The starting design is a 74-residue minibinder with three helices, and it lies against its target, a nucleotidyltransferase family protein, mainly by way of its first helix. The structures and binding outcomes described here all come from computation, not from experiments.

Target sequence: MRTGRLAVTEQLDALRAALNRNELLVEVLNRATEFDLPGWYLTGGCLFQTVWNVVTGRPPADGIKDYDLFYFDDSDLSREAENAVVEAGAQLFGDLPAVVEICNEARVHLWYQDSFAVSCEPHSSTEAAIDSFAATTCCLGVRRTGAGDWRIYAPHGLADVFNLVVRPNPVLAPRHVYETKTRRWREKWPELAVLPWPDEDR

Starting binder: MKKKTKEEKKASLERQKRKTLKRFLNILGDLDSNPKAKAKYDKHTAFFDELIEKAENLSDDEIEERIKEFYKEN

Along that helix, binder residues R15, R18, K19, K22 and R23 form salt bridges with an acidic stretch of the target: D66, D68, E82, E87 and E101. Further on, the binder's F24, I27 and L28 gather around target F116, with I27 also touching Y112. Helix 2 reaches target S115 through K40, and helix 3 sits beside target R79 and E80.

Each mutant makes one or two swaps in the binder and is compared with the parent sequence, meaning the best design up to that point.

Problem: How would I27L change the interaction with the target?

Solution: It likely wouldn't change it, so the parent sequence stays. Isoleucine 27, on helix 1, rests against target Y112 and F116, while leucine keeps only Y112. The two are equally large and similarly greasy, which may be why the site tolerates either.

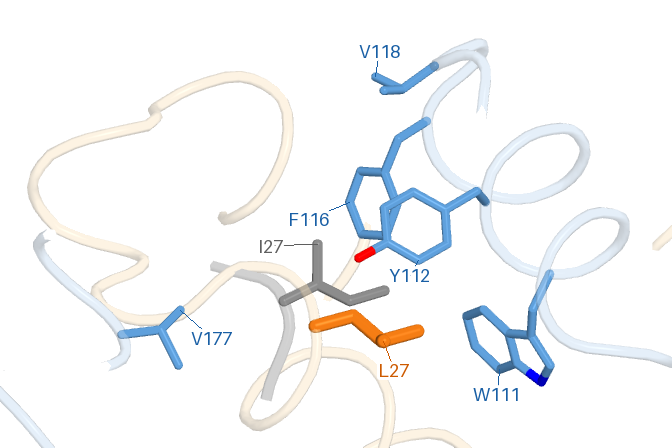
I27L near target W111, Y112 and F116, with the old side chain in gray, the new one in orange and target residues in blue. Each close-up shows one of several predicted models, with close polar atoms joined by dashes; the text follows the consensus of the predictions, so the two can differ.

Problem: In the computational model, does R15H tighten or loosen the complex?

Solution: It loosens it greatly. Arginine 15, on helix 1, pairs with target E87 and leans on A90, and with histidine the model cannot place the binder reliably. Histidine is shorter and mostly uncharged, so it is probably a poor partner for that glutamate.

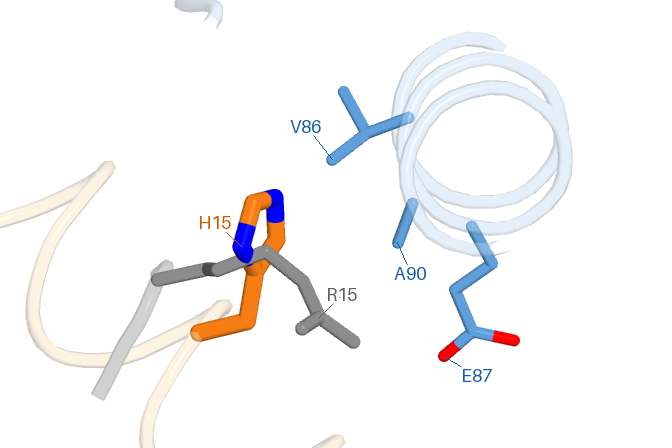
R15H beside target V86, E87 and A90.

Problem: Is Q16Y likely to hurt the interaction?

Solution: Yes, it likely does. Glutamine 16, on helix 1, lies against target N83, and the mutant has no dependable docked position. A rigid ring may fit this polar spot less easily than a flexible amide.

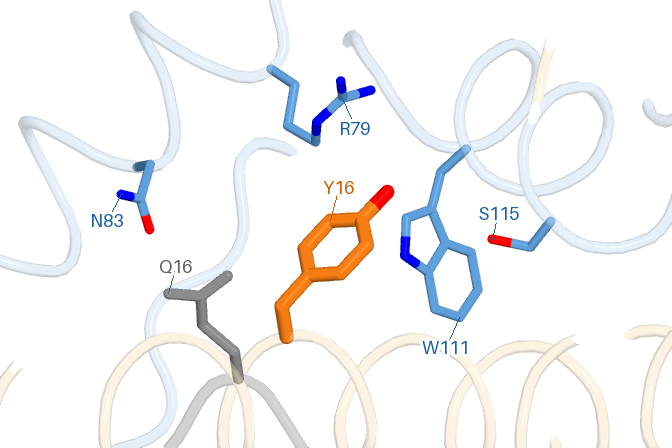
Q16Y with target R79, N83, W111 and S115.

Problem: True or false: the mutant with R15L and Q16E binds about as well as the parent sequence?

Solution: False; it is predicted to bind far worse, and its placement is uncertain. Leucine cannot replace the arginine's salt bridge to target E87, and glutamate puts a negative charge by target N83, on an already acidic surface. Either swap could be responsible, though the result echoes the earlier loss of R15.

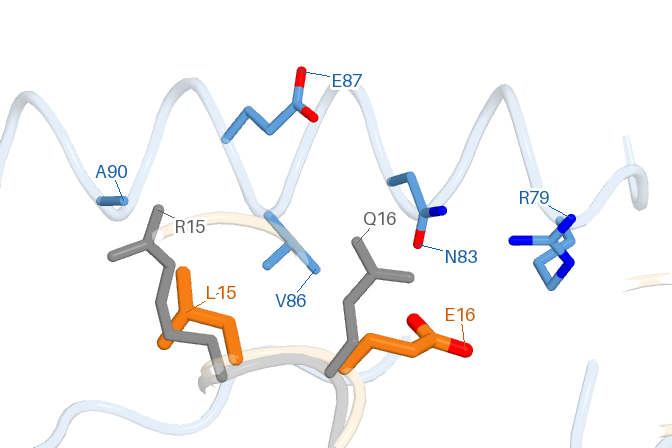
R15L and Q16E facing target R79, N83, E87 and A90.

Problem: What would N34F do to the interaction?

Solution: It is predicted to strengthen it, and this mutant becomes the parent sequence. Position 34 is in the loop after helix 1, where neither asparagine nor phenylalanine makes a consistent contact with the target. Elsewhere, binder K68 loses its salt bridge to target E80. The contacts don't explain the gain.

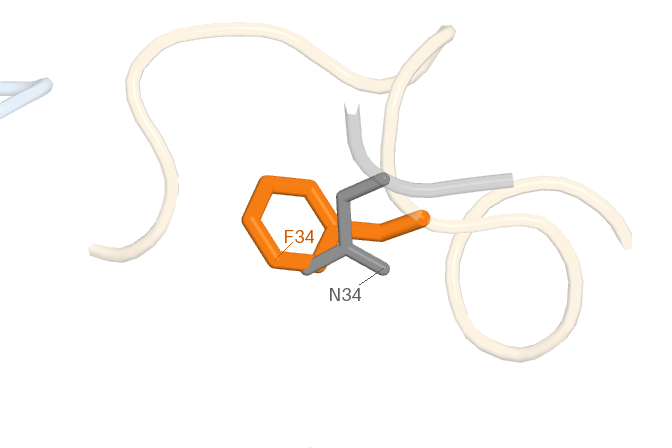
N34F, with no target residue near enough to draw.

Problem: Does K17A tighten or loosen the modelled complex?

Solution: It loosens it sharply, leaving no trustworthy arrangement of the two chains. Lysine 17 is on helix 1 but has no lasting contact with the target, so no lost interaction accounts for this. Its positive charge might help at a distance, but that is a guess.

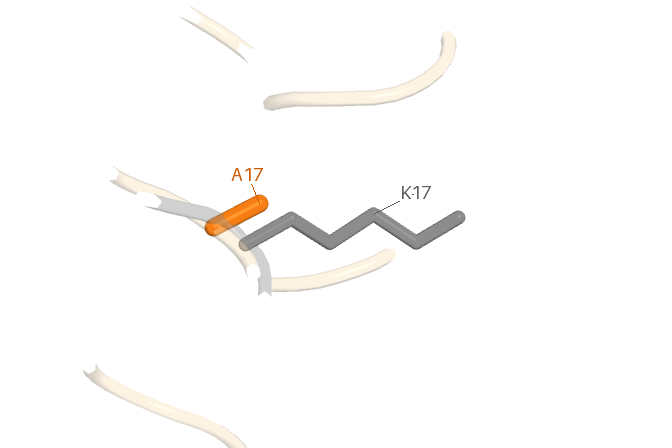
K17A, with no target residue within drawing range.

Problem: Should we expect I27F to hurt the interaction?

Solution: No, it probably stays the same, and the swap is not kept. In this parent sequence, I27 touches target W111, Y112 and F116. Phenylalanine holds on to Y112 and F116 but gives up W111, so the larger ring seems to find no extra surface here.

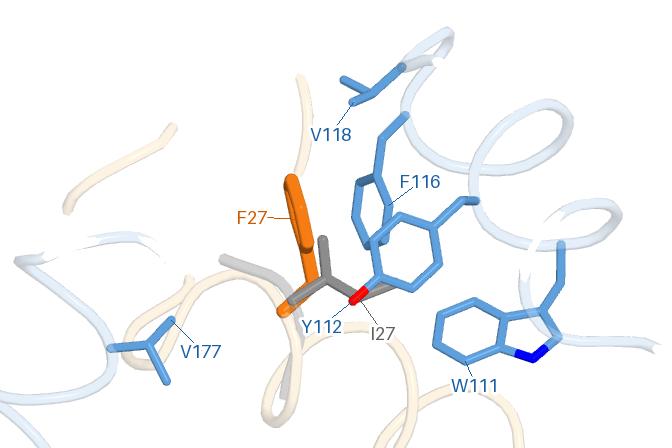
I27F among target W111, Y112 and F116.

Problem: True or false: adding K19R and L28F leaves binding about equal?

Solution: False; the mutant is predicted to bind better, and both swaps are carried forward. Lysine 19 has a salt bridge to target E101 and a hydrogen bond to the I102 backbone, whereas arginine hydrogen-bonds to N83 and lies along V86. At the end of helix 1, position 28 trades target F116 for S115 and A117, and binder I27 also lets go of F116. The bigger side chains may fill the interface better, but neither can be credited alone.

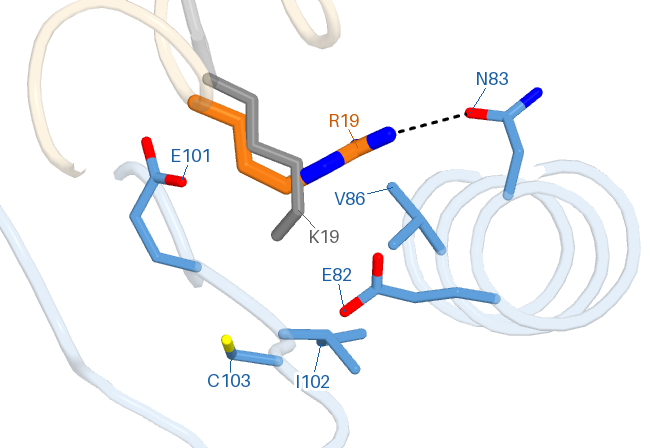
K19R with target E82, N83, V86, E101 and I102.

Problem: How would R23H affect the interaction?

Solution: It likely wouldn't change it, and R23 stays. This helix 1 arginine bridges to target E82 and rests on W111, but also sits near the like-charged R107. Histidine sheds both the bridge and the repulsion, keeps W111 and adds a hydrogen bond to it, plausibly an even trade. Meanwhile, binder F24 and K40 settle against target S115 and D114 respectively, and binder R18 parts from target D66.

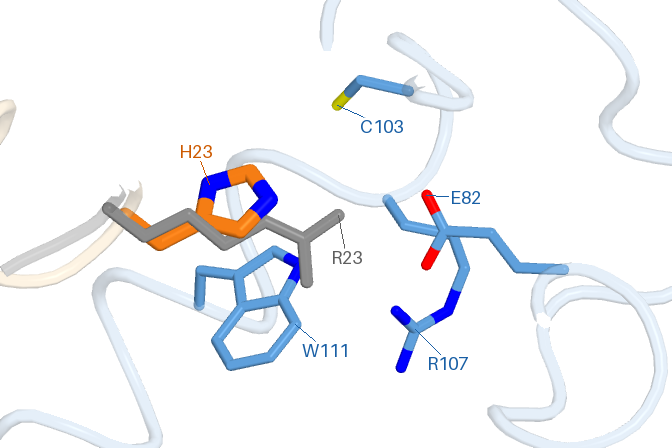
R23H near target E82, R107 and W111.

Problem: In the model, do I27L and K68F together tighten or loosen the complex?

Solution: They loosen it a great deal. Leucine 27 keeps target W111 and Y112 but loses A117. On helix 3, the binder's lysine 68 lies against target E80, which phenylalanine only grazes. An aromatic ring is a poor match for a carboxylate, and I27L was harmless earlier, so suspicion falls on K68F. The parent sequence has changed since then, however, so the blame is uncertain.

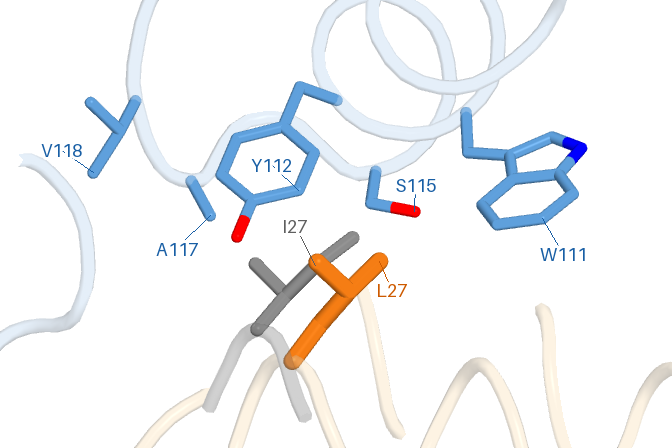
I27L beside target W111, Y112 and A117.

Problem: Is R19S likely to hurt the interaction?

Solution: Yes, the predicted damage is large. Arginine 19 reaches target N83 and V86, while serine holds on to nothing. Its binder neighbor R18 also loses target D66 and V99. Serine appears too short to span the gap from helix 1.

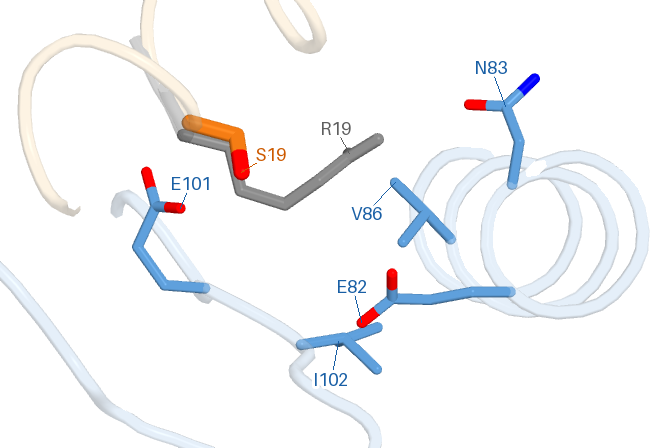
R19S opposite target E82, N83, V86 and E101.

Problem: True or false: the mutant with R23D and N26L matches the parent sequence in binding?

Solution: False; predicted binding is much worse, and the model finds no convincing fit. Aspartate brings a negative charge to the spot where arginine pairs with target E82 and touches W111. One helical turn along, leucine cannot make asparagine's hydrogen bond to target K181. Both changes look unfavorable, and their effects can't be separated.

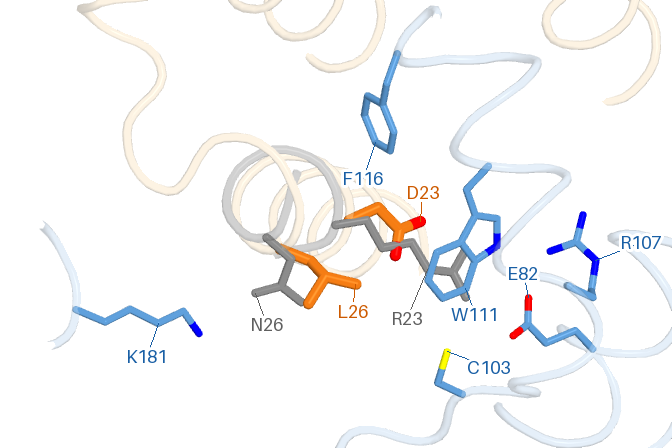
R23D and N26L with target E82, R107, W111 and K181.

Problem: What would F28Y do to the interaction?

Solution: Probably nothing, so F28 remains. Phenylalanine lies against target S115 and A117, while tyrosine moves to F116 and hydrogen-bonds to H176 through its backbone. Binder R23, F24 and I27 also pick up F116, and binder K40 loses its hydrogen bond to the target's D114 backbone. Either ring seems to serve here.

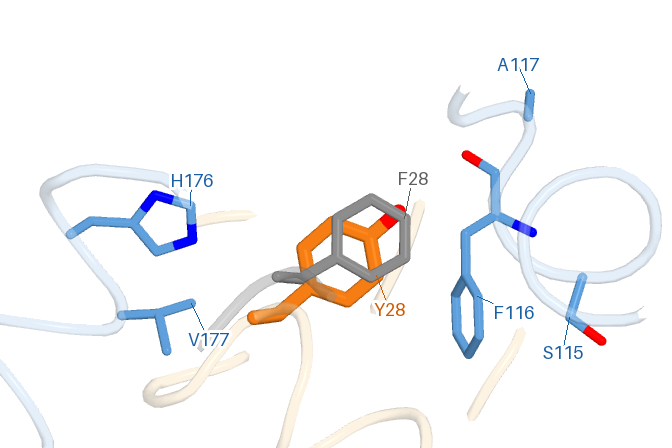
F28Y near target S115, F116, A117 and H176.

Problem: Does R23A tighten or loosen the computed complex?

Solution: It loosens it severely, and the binder's position becomes uncertain. Alanine removes the repulsion with target R107, but it cannot pair with E82 and offers little surface to W111. Since histidine manages without the salt bridge, the likelier need is a side chain big enough to engage W111.

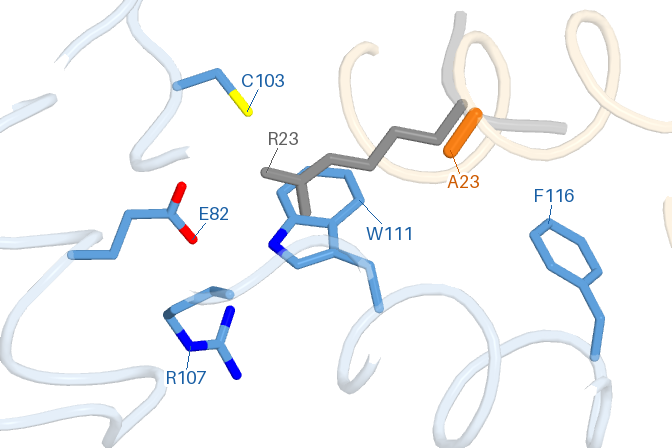
R23A with target E82, R107 and W111.

Problem: In the current parent sequence, is I27F likely to hurt the interaction?

Solution: No, it should help, and this mutant becomes the parent sequence. Isoleucine touches target W111, Y112 and A117. Phenylalanine nestles among Y112, F116, V118 and P174, and its backbone hydrogen-bonds to H176.

Other contacts shift too. Binder Q16 gains a hydrogen bond to target R79, F24 meets S115, R19 exchanges its hydrogen bond to N83 for one to the I102 backbone, and R18 releases D66 and V99. The same swap was neutral before K19R and L28F, so one or both may position the helix to let the ring reach this hydrophobic pocket.

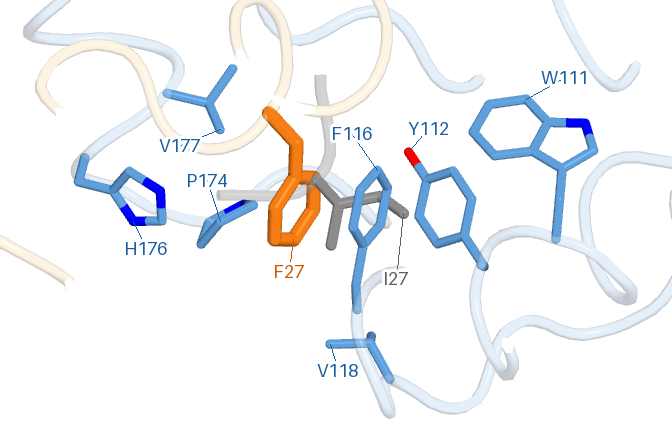
I27F among target Y112, F116, V118, P174 and H176.

Problem: True or false: the F27W mutant and the parent sequence bind about equally?

Solution: False; the mutant is predicted to bind worse. Tryptophan keeps all of phenylalanine's contacts and adds target A173, so the contacts alone don't explain the drop. The double ring may be too bulky to sit comfortably.

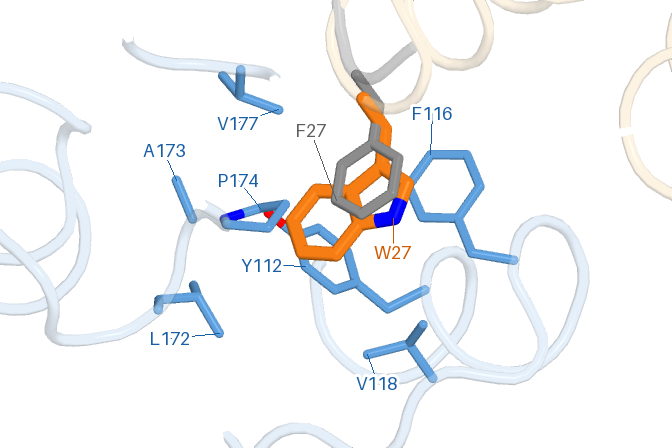
F27W with target Y112, F116, V118, A173 and P174.

Problem: How would R15W and K22N change the interaction?

Solution: They are predicted to weaken it greatly. Tryptophan 15 gives up target E87 and A90 and merely brushes V86. Lysine 22, in the middle of helix 1, bridges to target D66 and E101, whereas asparagine manages only a hydrogen bond to E101. Binder R19 also loses the target's I102 backbone, and a new salt bridge from binder K4 to E87 does not rescue the mutant. Removing two positive charges from this acidic face is the probable cause, with each swap's share unknown.

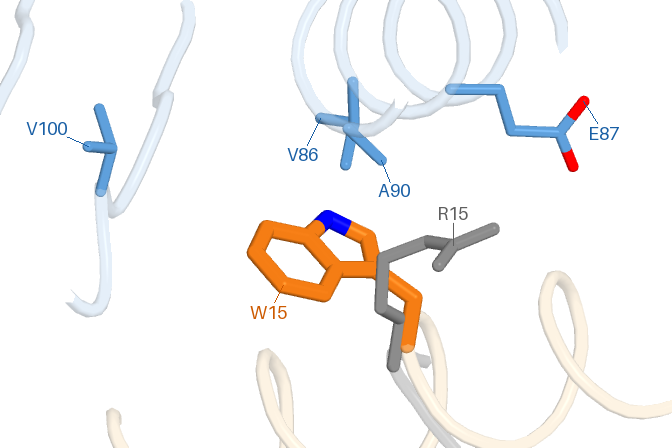
R15W beside target V86, E87 and A90.

Problem: In the model, do R19G and K22E tighten or loosen the complex?

Solution: They loosen it drastically. Here R19 bridges to target E82 and E101, lies on V86 and hydrogen-bonds to the I102 backbone, while glycine hardly reaches E101 and tends to destabilize helices. Glutamate 22 replaces lysine's bridges to target D66 and E101 with a like charge next to D66. Either swap could plausibly do the damage.

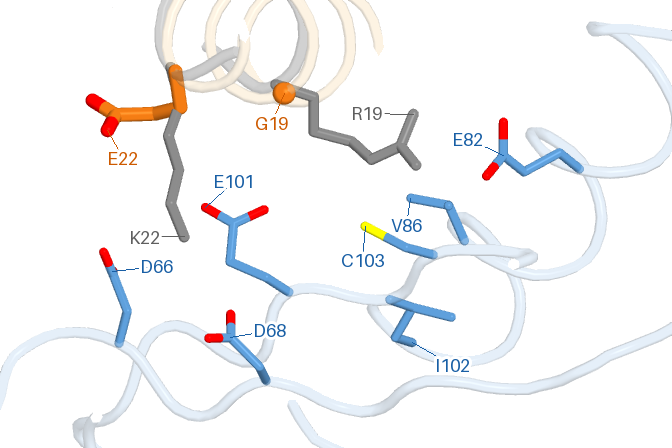
R19G and K22E facing target D66, E82, V86, E101 and I102.

The best design overall carries K19R, I27F, L28F and N34F. It is predicted to bind far better than the starting design, with a confidently modelled interface. In this complex, binder F28 rests on target F116, and F34 now touches target H176.

Final binder: MKKKTKEEKKASLERQKRRTLKRFLNFFGDLDSFPKAKAKYDKHTAFFDELIEKAENLSDDEIEERIKEFYKEN

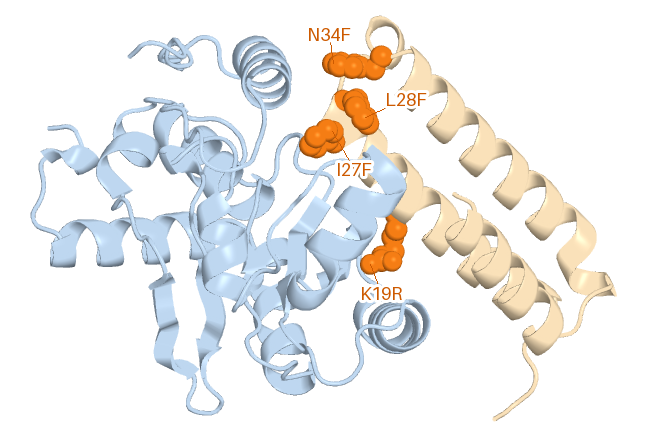
The whole final complex, with the target in pale blue, the binder in pale orange and the side chains that differ from the start as orange spheres.

For this target, the predictions favor a helix that is positively charged along one stretch and aromatic along the next. The charged stretch needs long, basic side chains: binder R15 for target E87, R19 for E82 and E101, and K22 for D66 and E101, with R18 also reaching E101. The evidence is most direct at 15 and 19, since 22 changes only in double mutants. Position 23 takes arginine or histidine against target W111, and position 16 does better with glutamine than with tyrosine.

In the aromatic stretch, the models favor phenylalanine at binder position 27, in the pocket of target Y112, F116, V118 and P174, though its advantage appears only once R19 and F28 are present. Position 28 accepts phenylalanine or tyrosine. F34 and K17 are worth keeping for reasons the contacts leave unclear, as, more tentatively, is K68 beside target E80.

The predictions argue against uncharged replacements for R15, small residues at 19 or 23, and tryptophan at 27. Acidic residues facing the target's acidic surface also look unwise, although each appears only alongside a second swap.